Our target is a DUF427 domain-containing protein from Pseudomonadota, possibly just one domain of it. The site we are looking at combines strands rich in aromatic side chains, proline-bearing loops and a little helix.

The target sequence: MTHTAIWHGKVIAASDRTLEVGGYVYFPRESVQMELLTASARTADDLKCPHGVRFYDLADGGAVSKRAAWSYEAPQPAMKPVDHWIGFWEDVEIK

The starting antibody Fv: VH: EVQLQQSGTVLARPGASVKMSCEASGYNFKRYAMHWLKKRPGQGLEWIGTINPSNGFTSYNQRFKGKAKLTAVTSTSTAYMELSSLTNEDSAVYYCTRMPLFPFSEDDSVYWGQGTTLTVSS VL: DIQMTQTTSSLSASLGDRVTISCRASQDIGNSLTWYQQKPDGTVKLLIYYATLLDSGVPSRFSGSGSGTDYSLTISNLEQEDVANYFCQQYYGDPLTFGGGTKLEIK

Co-folded model of the target and the binder:
Amino acid sequence: MTHTAIWHGKVIAASDRTLEVGGYVYFPRESVQMELLTASARTADDLKCPHGVRFYDLADGGAVSKRAAWSYEAPQPAMKPVDHWIGFWEDVEIK
Amino acid sequence: EVQLQQSGTVLARPGASVKMSCEASGYNFKRYAMHWLKKRPGQGLEWIGTINPSNGFTSYNQRFKGKAKLTAVTSTSTAYMELSSLTNEDSAVYYCTRMPLFPFSEDDSVYWGQGTTLTVSS
Amino acid sequence: DIQMTQTTSSLSASLGDRVTISCRASQDIGNSLTWYQQKPDGTVKLLIYYATLLDSGVPSRFSGSGSGTDYSLTISNLEQEDVANYFCQQYYGDPLTFGGGTKLEIK
Repeated sequence: MTHTAIWHGKVIAASDRTLEVGGYVYFPRESVQMELLTASARTADDLKCPHGVRFYDLADGGAVSKRAAWSYEAPQPAMKPVDHWIGFWEDVEIK
Repeated sequence: EVQLQQSGTVLARPGASVKMSCEASGYNFKRYAMHWLKKRPGQGLEWIGTINPSNGFTSYNQRFKGKAKLTAVTSTSTAYMELSSLTNEDSAVYYCTRMPLFPFSEDDSVYWGQGTTLTVSS
Repeated sequence: DIQMTQTTSSLSASLGDRVTISCRASQDIGNSLTWYQQKPDGTVKLLIYYATLLDSGVPSRFSGSGSGTDYSLTISNLEQEDVANYFCQQYYGDPLTFGGGTKLEIK
């Protein structure tokens, strides 16, 4: 599938190899401007996720969106297809 | 309230096939994966496979590839498991249980179906 | 496959006791371990996730410990409602695998 992720008017990911699961679109890691992402501090709630979730903050210049992206980095079988891929939510628009 | 209602007891002959169901209610069916588990007397639980009802993706334990087939119908919120080429080794109680697909799920509590007993008489 | 072993299949204790149930993995599973309680009526409840973290609503007399390959569930101040089968599950590797369970009874 083909999708573009747009954050504050900037294209931060674009791919023709996306996957949609439960209404969320996942981008291959190589298609994401990973330099804009910084791993968020892990919380106890994050450790409850059976898929080894890691959240990321988006930052570009003075703009910051905390925990606006995530990745499954130890997924159980249901989410293996998006192992280490990037999902976006919050103020990120998916087209 | 969340419920997983499994279909009733099945008696089958060797070589037959059976299709059992797990009807979900009280939650958004497409936001949770469904696991299927096998329990034989005197043995621990075995994971058979998992279906993601949002896209139909399935993953199987290698031991059950070719034995089990998982499907889901989102319009009725029902997951199905078909077991083929039955033998007495397939006699067991089978459970469905849900697993969250997303870290921000509103309800990540564990729910299991009541189990479906399958007896294969030789 | 990662094998999960609970060497004690049944355990009998008195009200108010402290009991410990062990679960051993055949390899390091990085605390990717869940403890479940199955009551006699068949209902299953999550107690502990990530080896040590209590699920919401679980009484504090339950605790999880361990790392690497060796994990334990401890029940303090044992109550009649704790009569159940307790089993561990690893979610580190594929396939998912379960311990054989430990049935706890009150004498």

Numbering runs sequentially along each chain. Binder residues are marked VH or VL, and the rest are the target's. Structures and binding effects alike are computed, with none tested experimentally.

At the outset, VH CDR-H3 lies against Y24, W70, Y72 and W89, VH CDR-H2 meets P77 and P81, and VL covers L47 and K48. Each variant is compared with the baseline, the best design so far.

## Variant 1

VH F102H/VL Y50L is predicted to impair binding severely. Originally, VH F102 rests against V21, G22 and Y24, and VL Y50 against L47. A more polar ring and a smaller side chain may fit less well, but the variant's placement is too uncertain to tell.

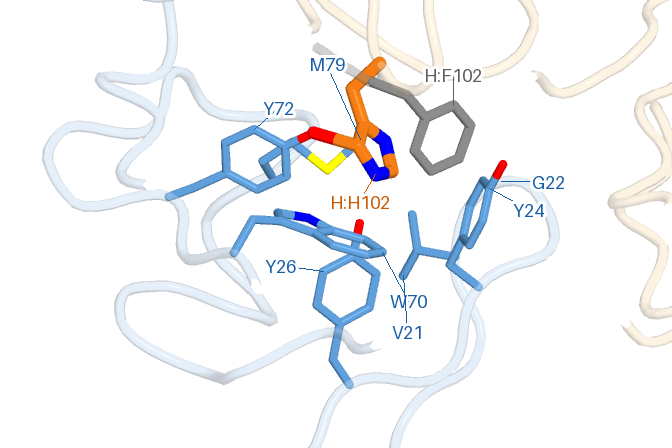
VH F102H near V21, G22 and Y24, with the old side chain gray, the new one orange and target residues blue. These views use one predicted model apiece and draw its polar contacts as dashes; the text goes by what most predictions agree on, which may be fewer bonds.

## Variant 2

VH F104L/VL L53W ranks far lower. VH F104 sits among Y24, W70 and W89, where leucine would give up ring-to-ring packing. Tryptophan adds bulk where VL L53 meets L47. No reliable pose emerges, and either edit could be responsible.

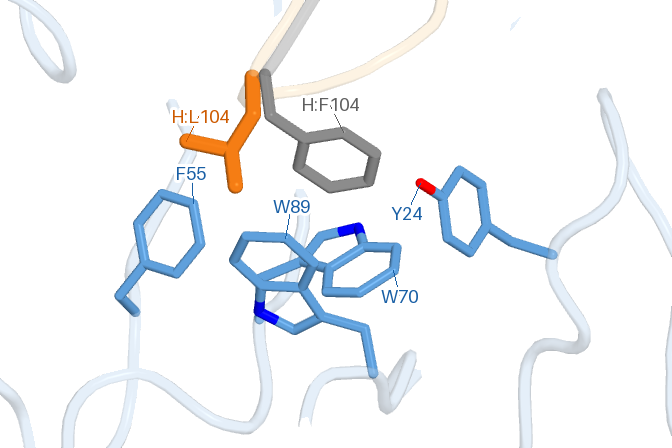
VH F104L beside Y24, F55, W70 and W89.

## Variant 3

With VL Y50W/D94Q, we expect a much weaker binder. The ring beside L47 grows, and VL D94, which only grazes K80, loses its charge. Crowding or lost attraction is plausible, though the new contacts are unresolved.

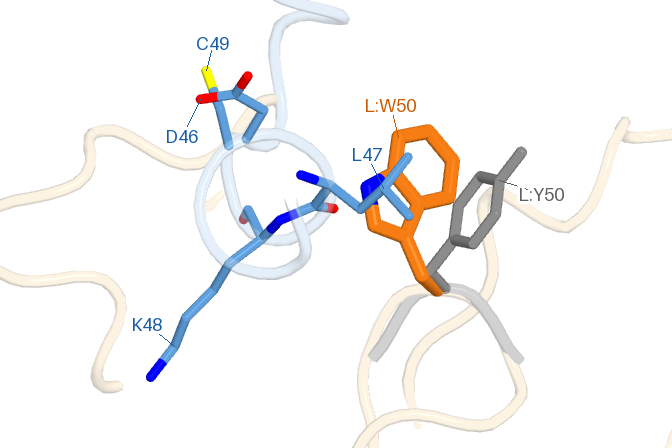
VL Y50W near L47 and K48, overlaid on the baseline pose.

## Variant 4

VH F57I/F102G is predicted to diminish binding. It removes the rings that meet P81 and the V21–Y24 patch, and glycine also makes a loop more flexible. Lost packing is a reasonable guess, without a dependable model to check it.

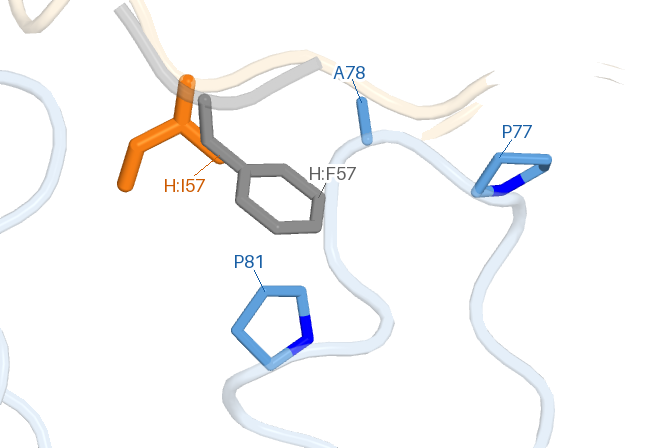
VH F57I near A78 and P81, superimposed on the baseline pose.

## Variant 5

VH M34I/D108P ranks lower. VH M34 has no lasting target contact, whereas VH D108 forms a salt bridge with K48. Proline cannot supply that charge and restricts the backbone. How this variant docks is unclear.

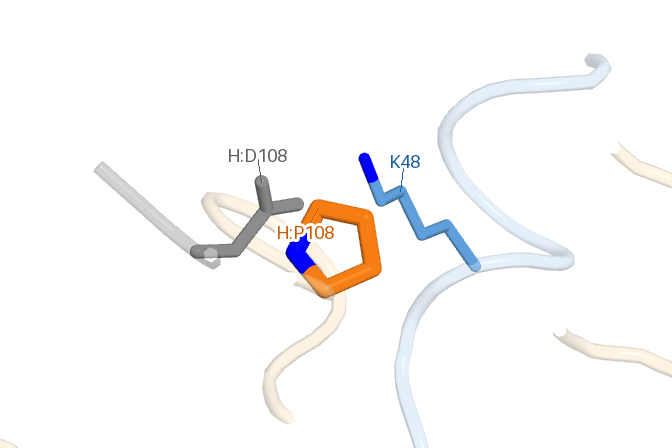
VH D108P beside K48, overlaid on the baseline pose.

## Variant 6

VH M99D/P100S is expected to be a weaker binder. VH M99 lies against P50, H51 and Q76, while the VH P100 backbone hydrogen-bonds to H51. Burying a charge or loosening the loop could be costly, although no trustworthy pose confirms either.

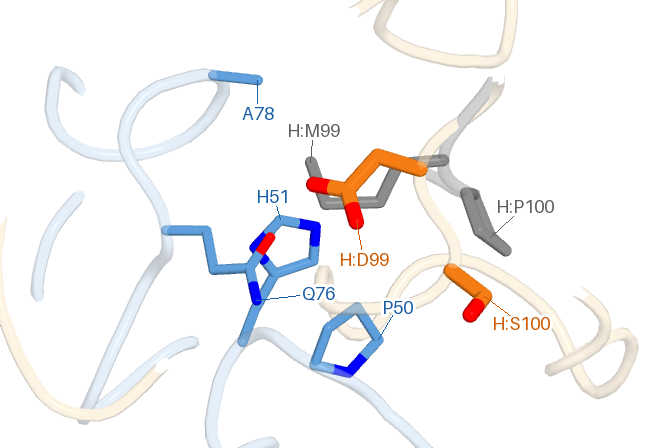
VH M99D/P100S near P50, H51 and Q76, placed on the baseline pose.

## Variant 7

VH D108E/VL L96M is predicted to impair binding. Both edits are conservative, lengthening the acid that pairs with K48 and the hydrophobic side chain against Q76 and P77. Perhaps reach matters, but the uncertain structure leaves that open.

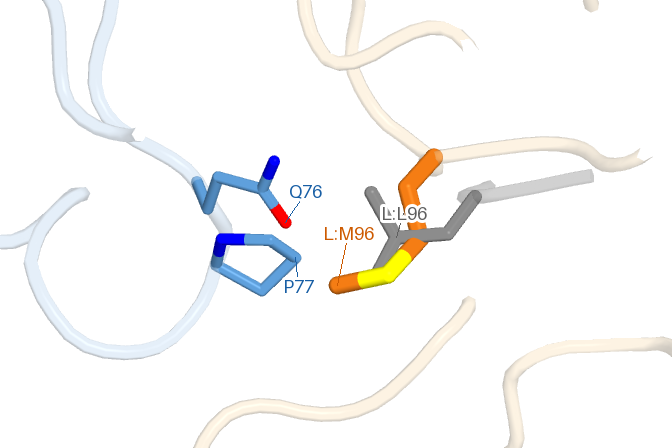
VL L96M beside Q76 and P77.

## Variant 8

For VH N52M/D108Y, the ranking falls. VH N52 only brushes V21, A78 and M79, and methionine removes its polar amide. Tyrosine takes away the charge facing K48. We cannot place the new side chains with confidence.

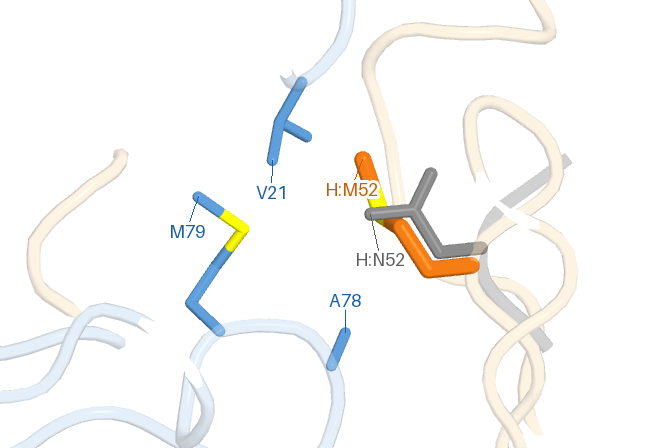
VH N52M near V21, A78 and M79, overlaid on the baseline pose.

## Variant 9

VH S59M/VL L96V is predicted to diminish binding sharply. Both original residues touch P77, and VL L96 also reaches Q76. Enlarging one while shrinking the other may spoil the fit around that proline, though no convincing pose results.

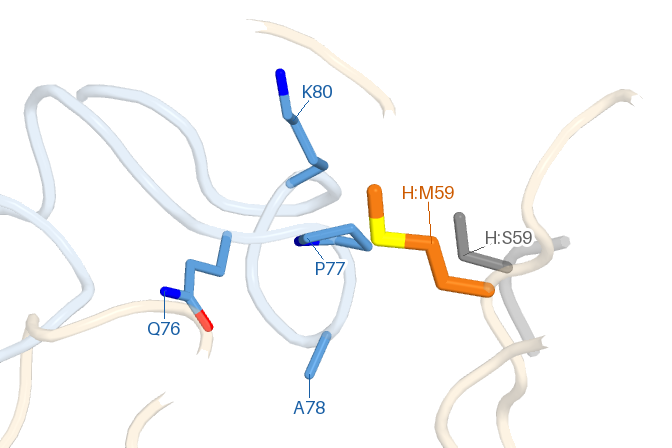
VH S59M near Q76 and P77, superimposed on the baseline pose.

## Variant 10

VH F104I/D108E ranks much lower, again without a settled pose. The acid facing K48 lengthens, and the ring among Y24, W70 and W89 disappears. Both aliphatic replacements of VH F104 accompany large drops, suggesting that the ring matters, though neither is tested alone.

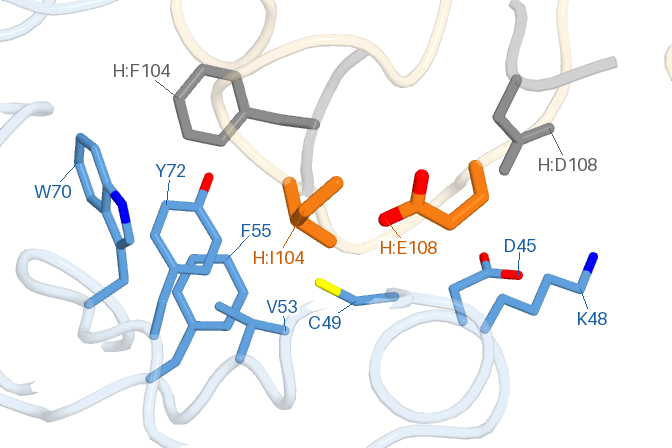
VH F104I/D108E with K48, F55, W70 and Y72.

## Variant 11

We expect weaker binding from VH A33W/N55I. VH A33 just reaches A78, and VH N55 skims E20 and V21. Tryptophan may be too large, or isoleucine awkwardly shaped, but such faint starting contacts and an unresolved pose explain little.

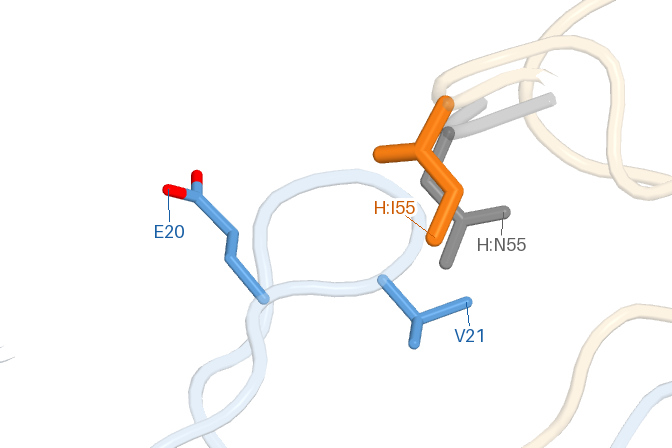
VH N55I beside E20 and V21, placed on the baseline pose.

## Variant 12

VH S54N/F57I ranks lower. VH S54 hydrogen-bonds to the G22 backbone, a bond that the longer asparagine might not reproduce, and the ring against P81 goes too. The pose is doubtful, and the starting design remains our baseline.

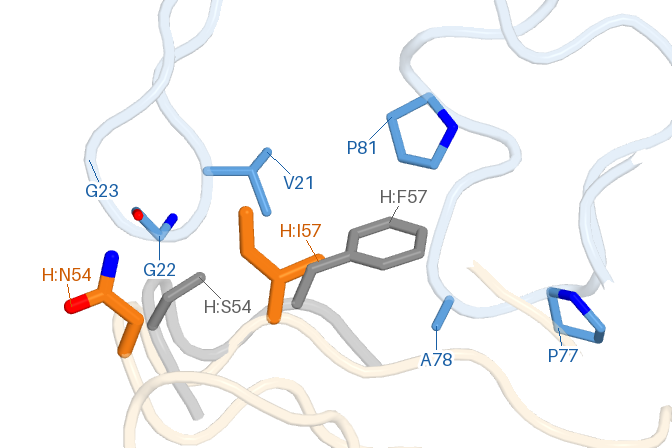
VH S54N/F57I near G22 and P81, overlaid on the baseline pose.

## Variant 13

VH M99T/VL Y49M is predicted to boost binding greatly. Threonine gives up the packing on P50 and H51 and only grazes Q76. VL M49 keeps tyrosine's contact with K48 but leaves L47, and the salt bridge from VL D55 to K48 disappears.

Meanwhile, VH N52 gains a hydrogen bond to the A78 backbone, VH P100 meets P50, and VL L53 reaches K48. Smaller side chains may let their neighbors settle closer, though we cannot credit either edit alone. Both enter the new baseline.

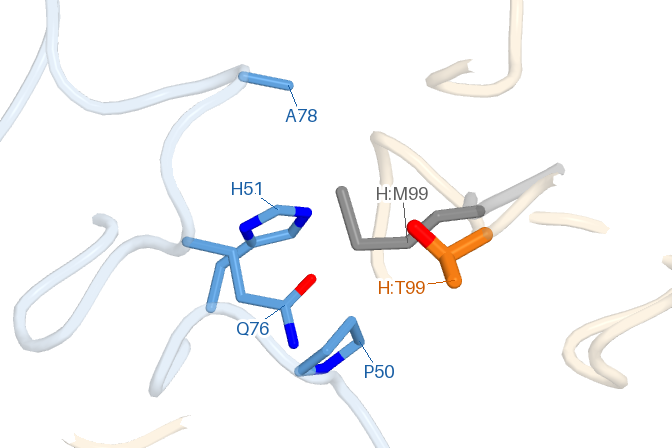
VH M99T near P50, H51, Q76 and A78.

## Variant 14

VH T99Y/P103E is expected to be a far weaker binder. Tyrosine picks up P50. Glutamate retains V53 and F55 and hydrogen-bonds to Y72 through the backbone, but loses proline's contact with C49 and sits near the negative D46. Charge repulsion in a largely nonpolar pocket probably contributes. The bond from VH N52 to A78 also goes, and the baseline stands.

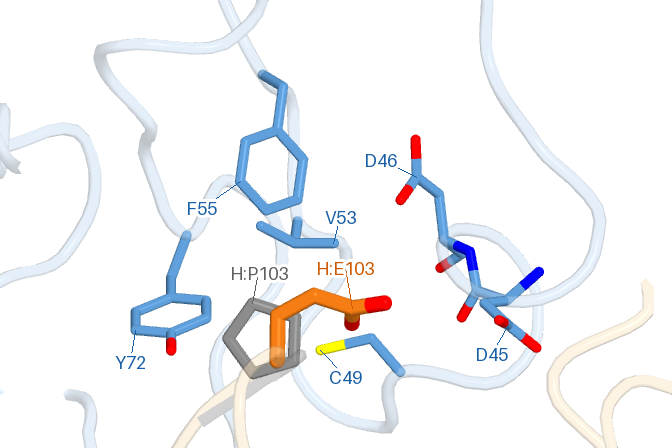
VH P103E among D46, C49, V53, F55 and Y72.

## Variant 15

VH F102H/VL L54F ranks far lower. Histidine keeps G22 and Y24 and adds a hydrogen bond to the G22 backbone, but loses V21. VL 54 retains its backbone bond to K48. Elsewhere, VL D94 gains a salt bridge with K80, while packing on A78, P50 and C49 is lost. The new polar bonds apparently fail to compensate, and neither edit is kept.

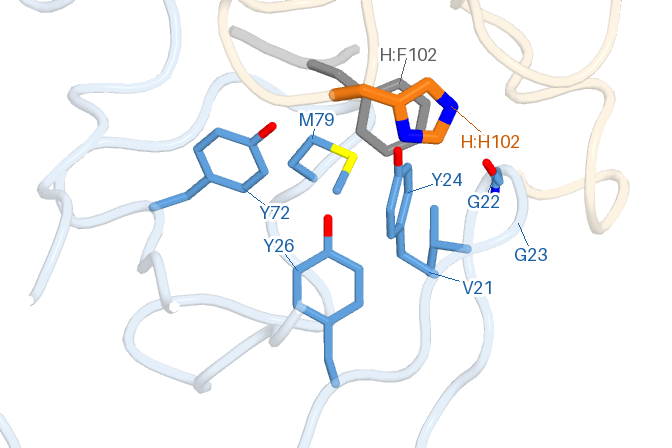
VH F102H near V21, G22 and Y24.

## Variant 16

VH N55L/VL L54P is predicted to improve binding. Where asparagine skimmed E20 and V21, leucine nestles against L19, V21 and P81, a good match for this nonpolar patch. Isoleucine's different showing in variant 11 could reflect its branching, its partner edit or the earlier baseline.

VL P54 preserves the backbone bond to K48. VH R31 now hydrogen-bonds to the G22 backbone and touches Y24, although VH F57 leaves A78 and VH P100 leaves P50. We carry both edits forward.

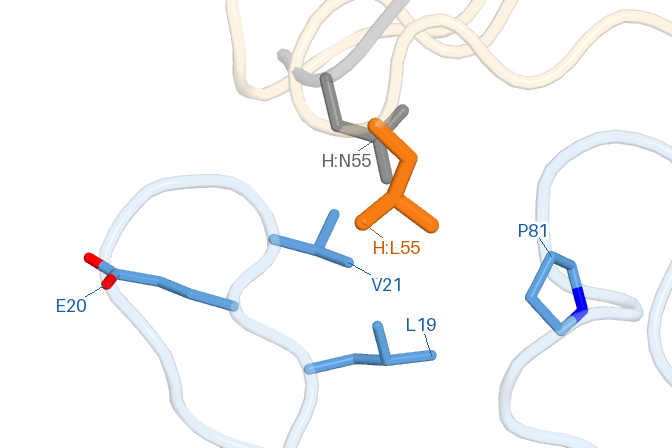
VH N55L beside L19, E20, V21 and P81.

## Variant 17

VH T99M/F102L ranks higher. The baseline threonine has no steady contact, and the restored methionine reaches H51 and Q76. Leucine keeps only Y24 from phenylalanine's contacts with V21, G22, Y24 and Y26. However, VH L101 now meets V21, and VH P103 trades C49 for W70.

So the ring at VH 102 appears dispensable here, and variant 13's gain may owe more to VL Y49M than to threonine. Both edits stay.

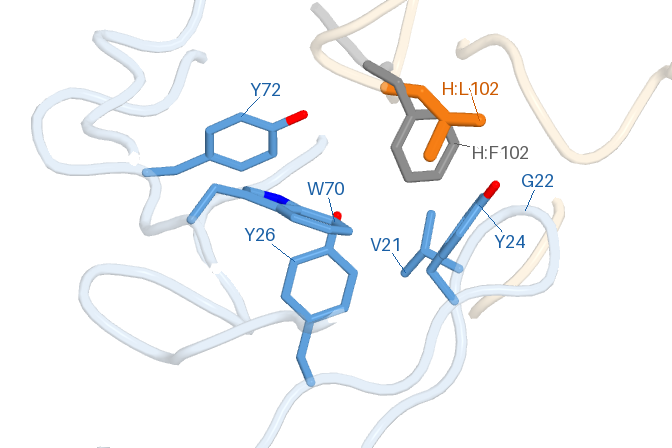
VH F102L near V21, G22, Y24 and Y26.

## What the target wants

Variant 17 is the best overall, ranking far above the start with a confidently modeled interface. Its net edits are VH N55L/F102L and VL Y49M/L54P.

The final sequence: VH: EVQLQQSGTVLARPGASVKMSCEASGYNFKRYAMHWLKKRPGQGLEWIGTINPSLGFTSYNQRFKGKAKLTAVTSTSTAYMELSSLTNEDSAVYYCTRMPLLPFSEDDSVYWGQGTTLTVSS VL: DIQMTQTTSSLSASLGDRVTISCRASQDIGNSLTWYQQKPDGTVKLLIMYATLPDSGVPSRFSGSGSGTDYSLTISNLEQEDVANYFCQQYYGDPLTFGGGTKLEIK

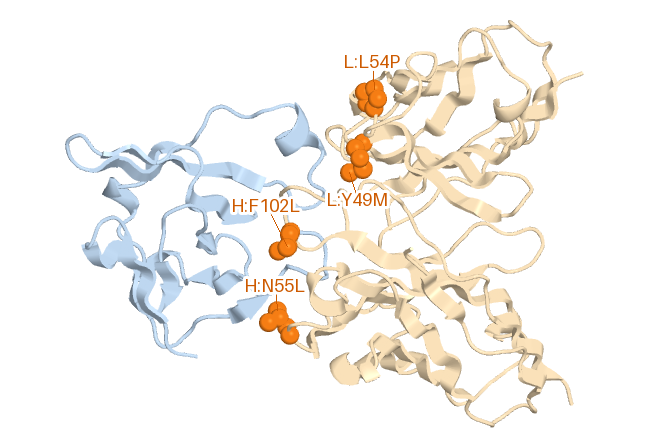
The final complex, with the target pale blue, the binder pale orange and side chains that differ from the start as orange spheres.

The predictions favor a hydrophobic CDR-H3: an aromatic VH F104 against Y24, W70 and W89, a compact, uncharged VH P103 against V53, F55, W70 and Y72, and nonpolar residues at VH 101 and 102. Methionine or threonine is accommodated at VH 99.

Around this core, they favor leucine at VH 55 for L19, V21 and P81, the VH F57 ring on P81, and small polar residues at VH 52 and 54 to bond with the A78 and G22 backbones. VL M49, Y50 and L53 provide packing around L47 and K48, VL P54 adds a backbone bond, and the acidic VL D94 pairs with K80.

They disfavor acids at VH 99 or 103, histidine or glycine at VH 102, and aliphatic replacements at VH 104. Every variant that replaces VH D108 also ranks lower, although its salt bridge is absent from the final model. Because all edits come in pairs, these single-position preferences remain inferences.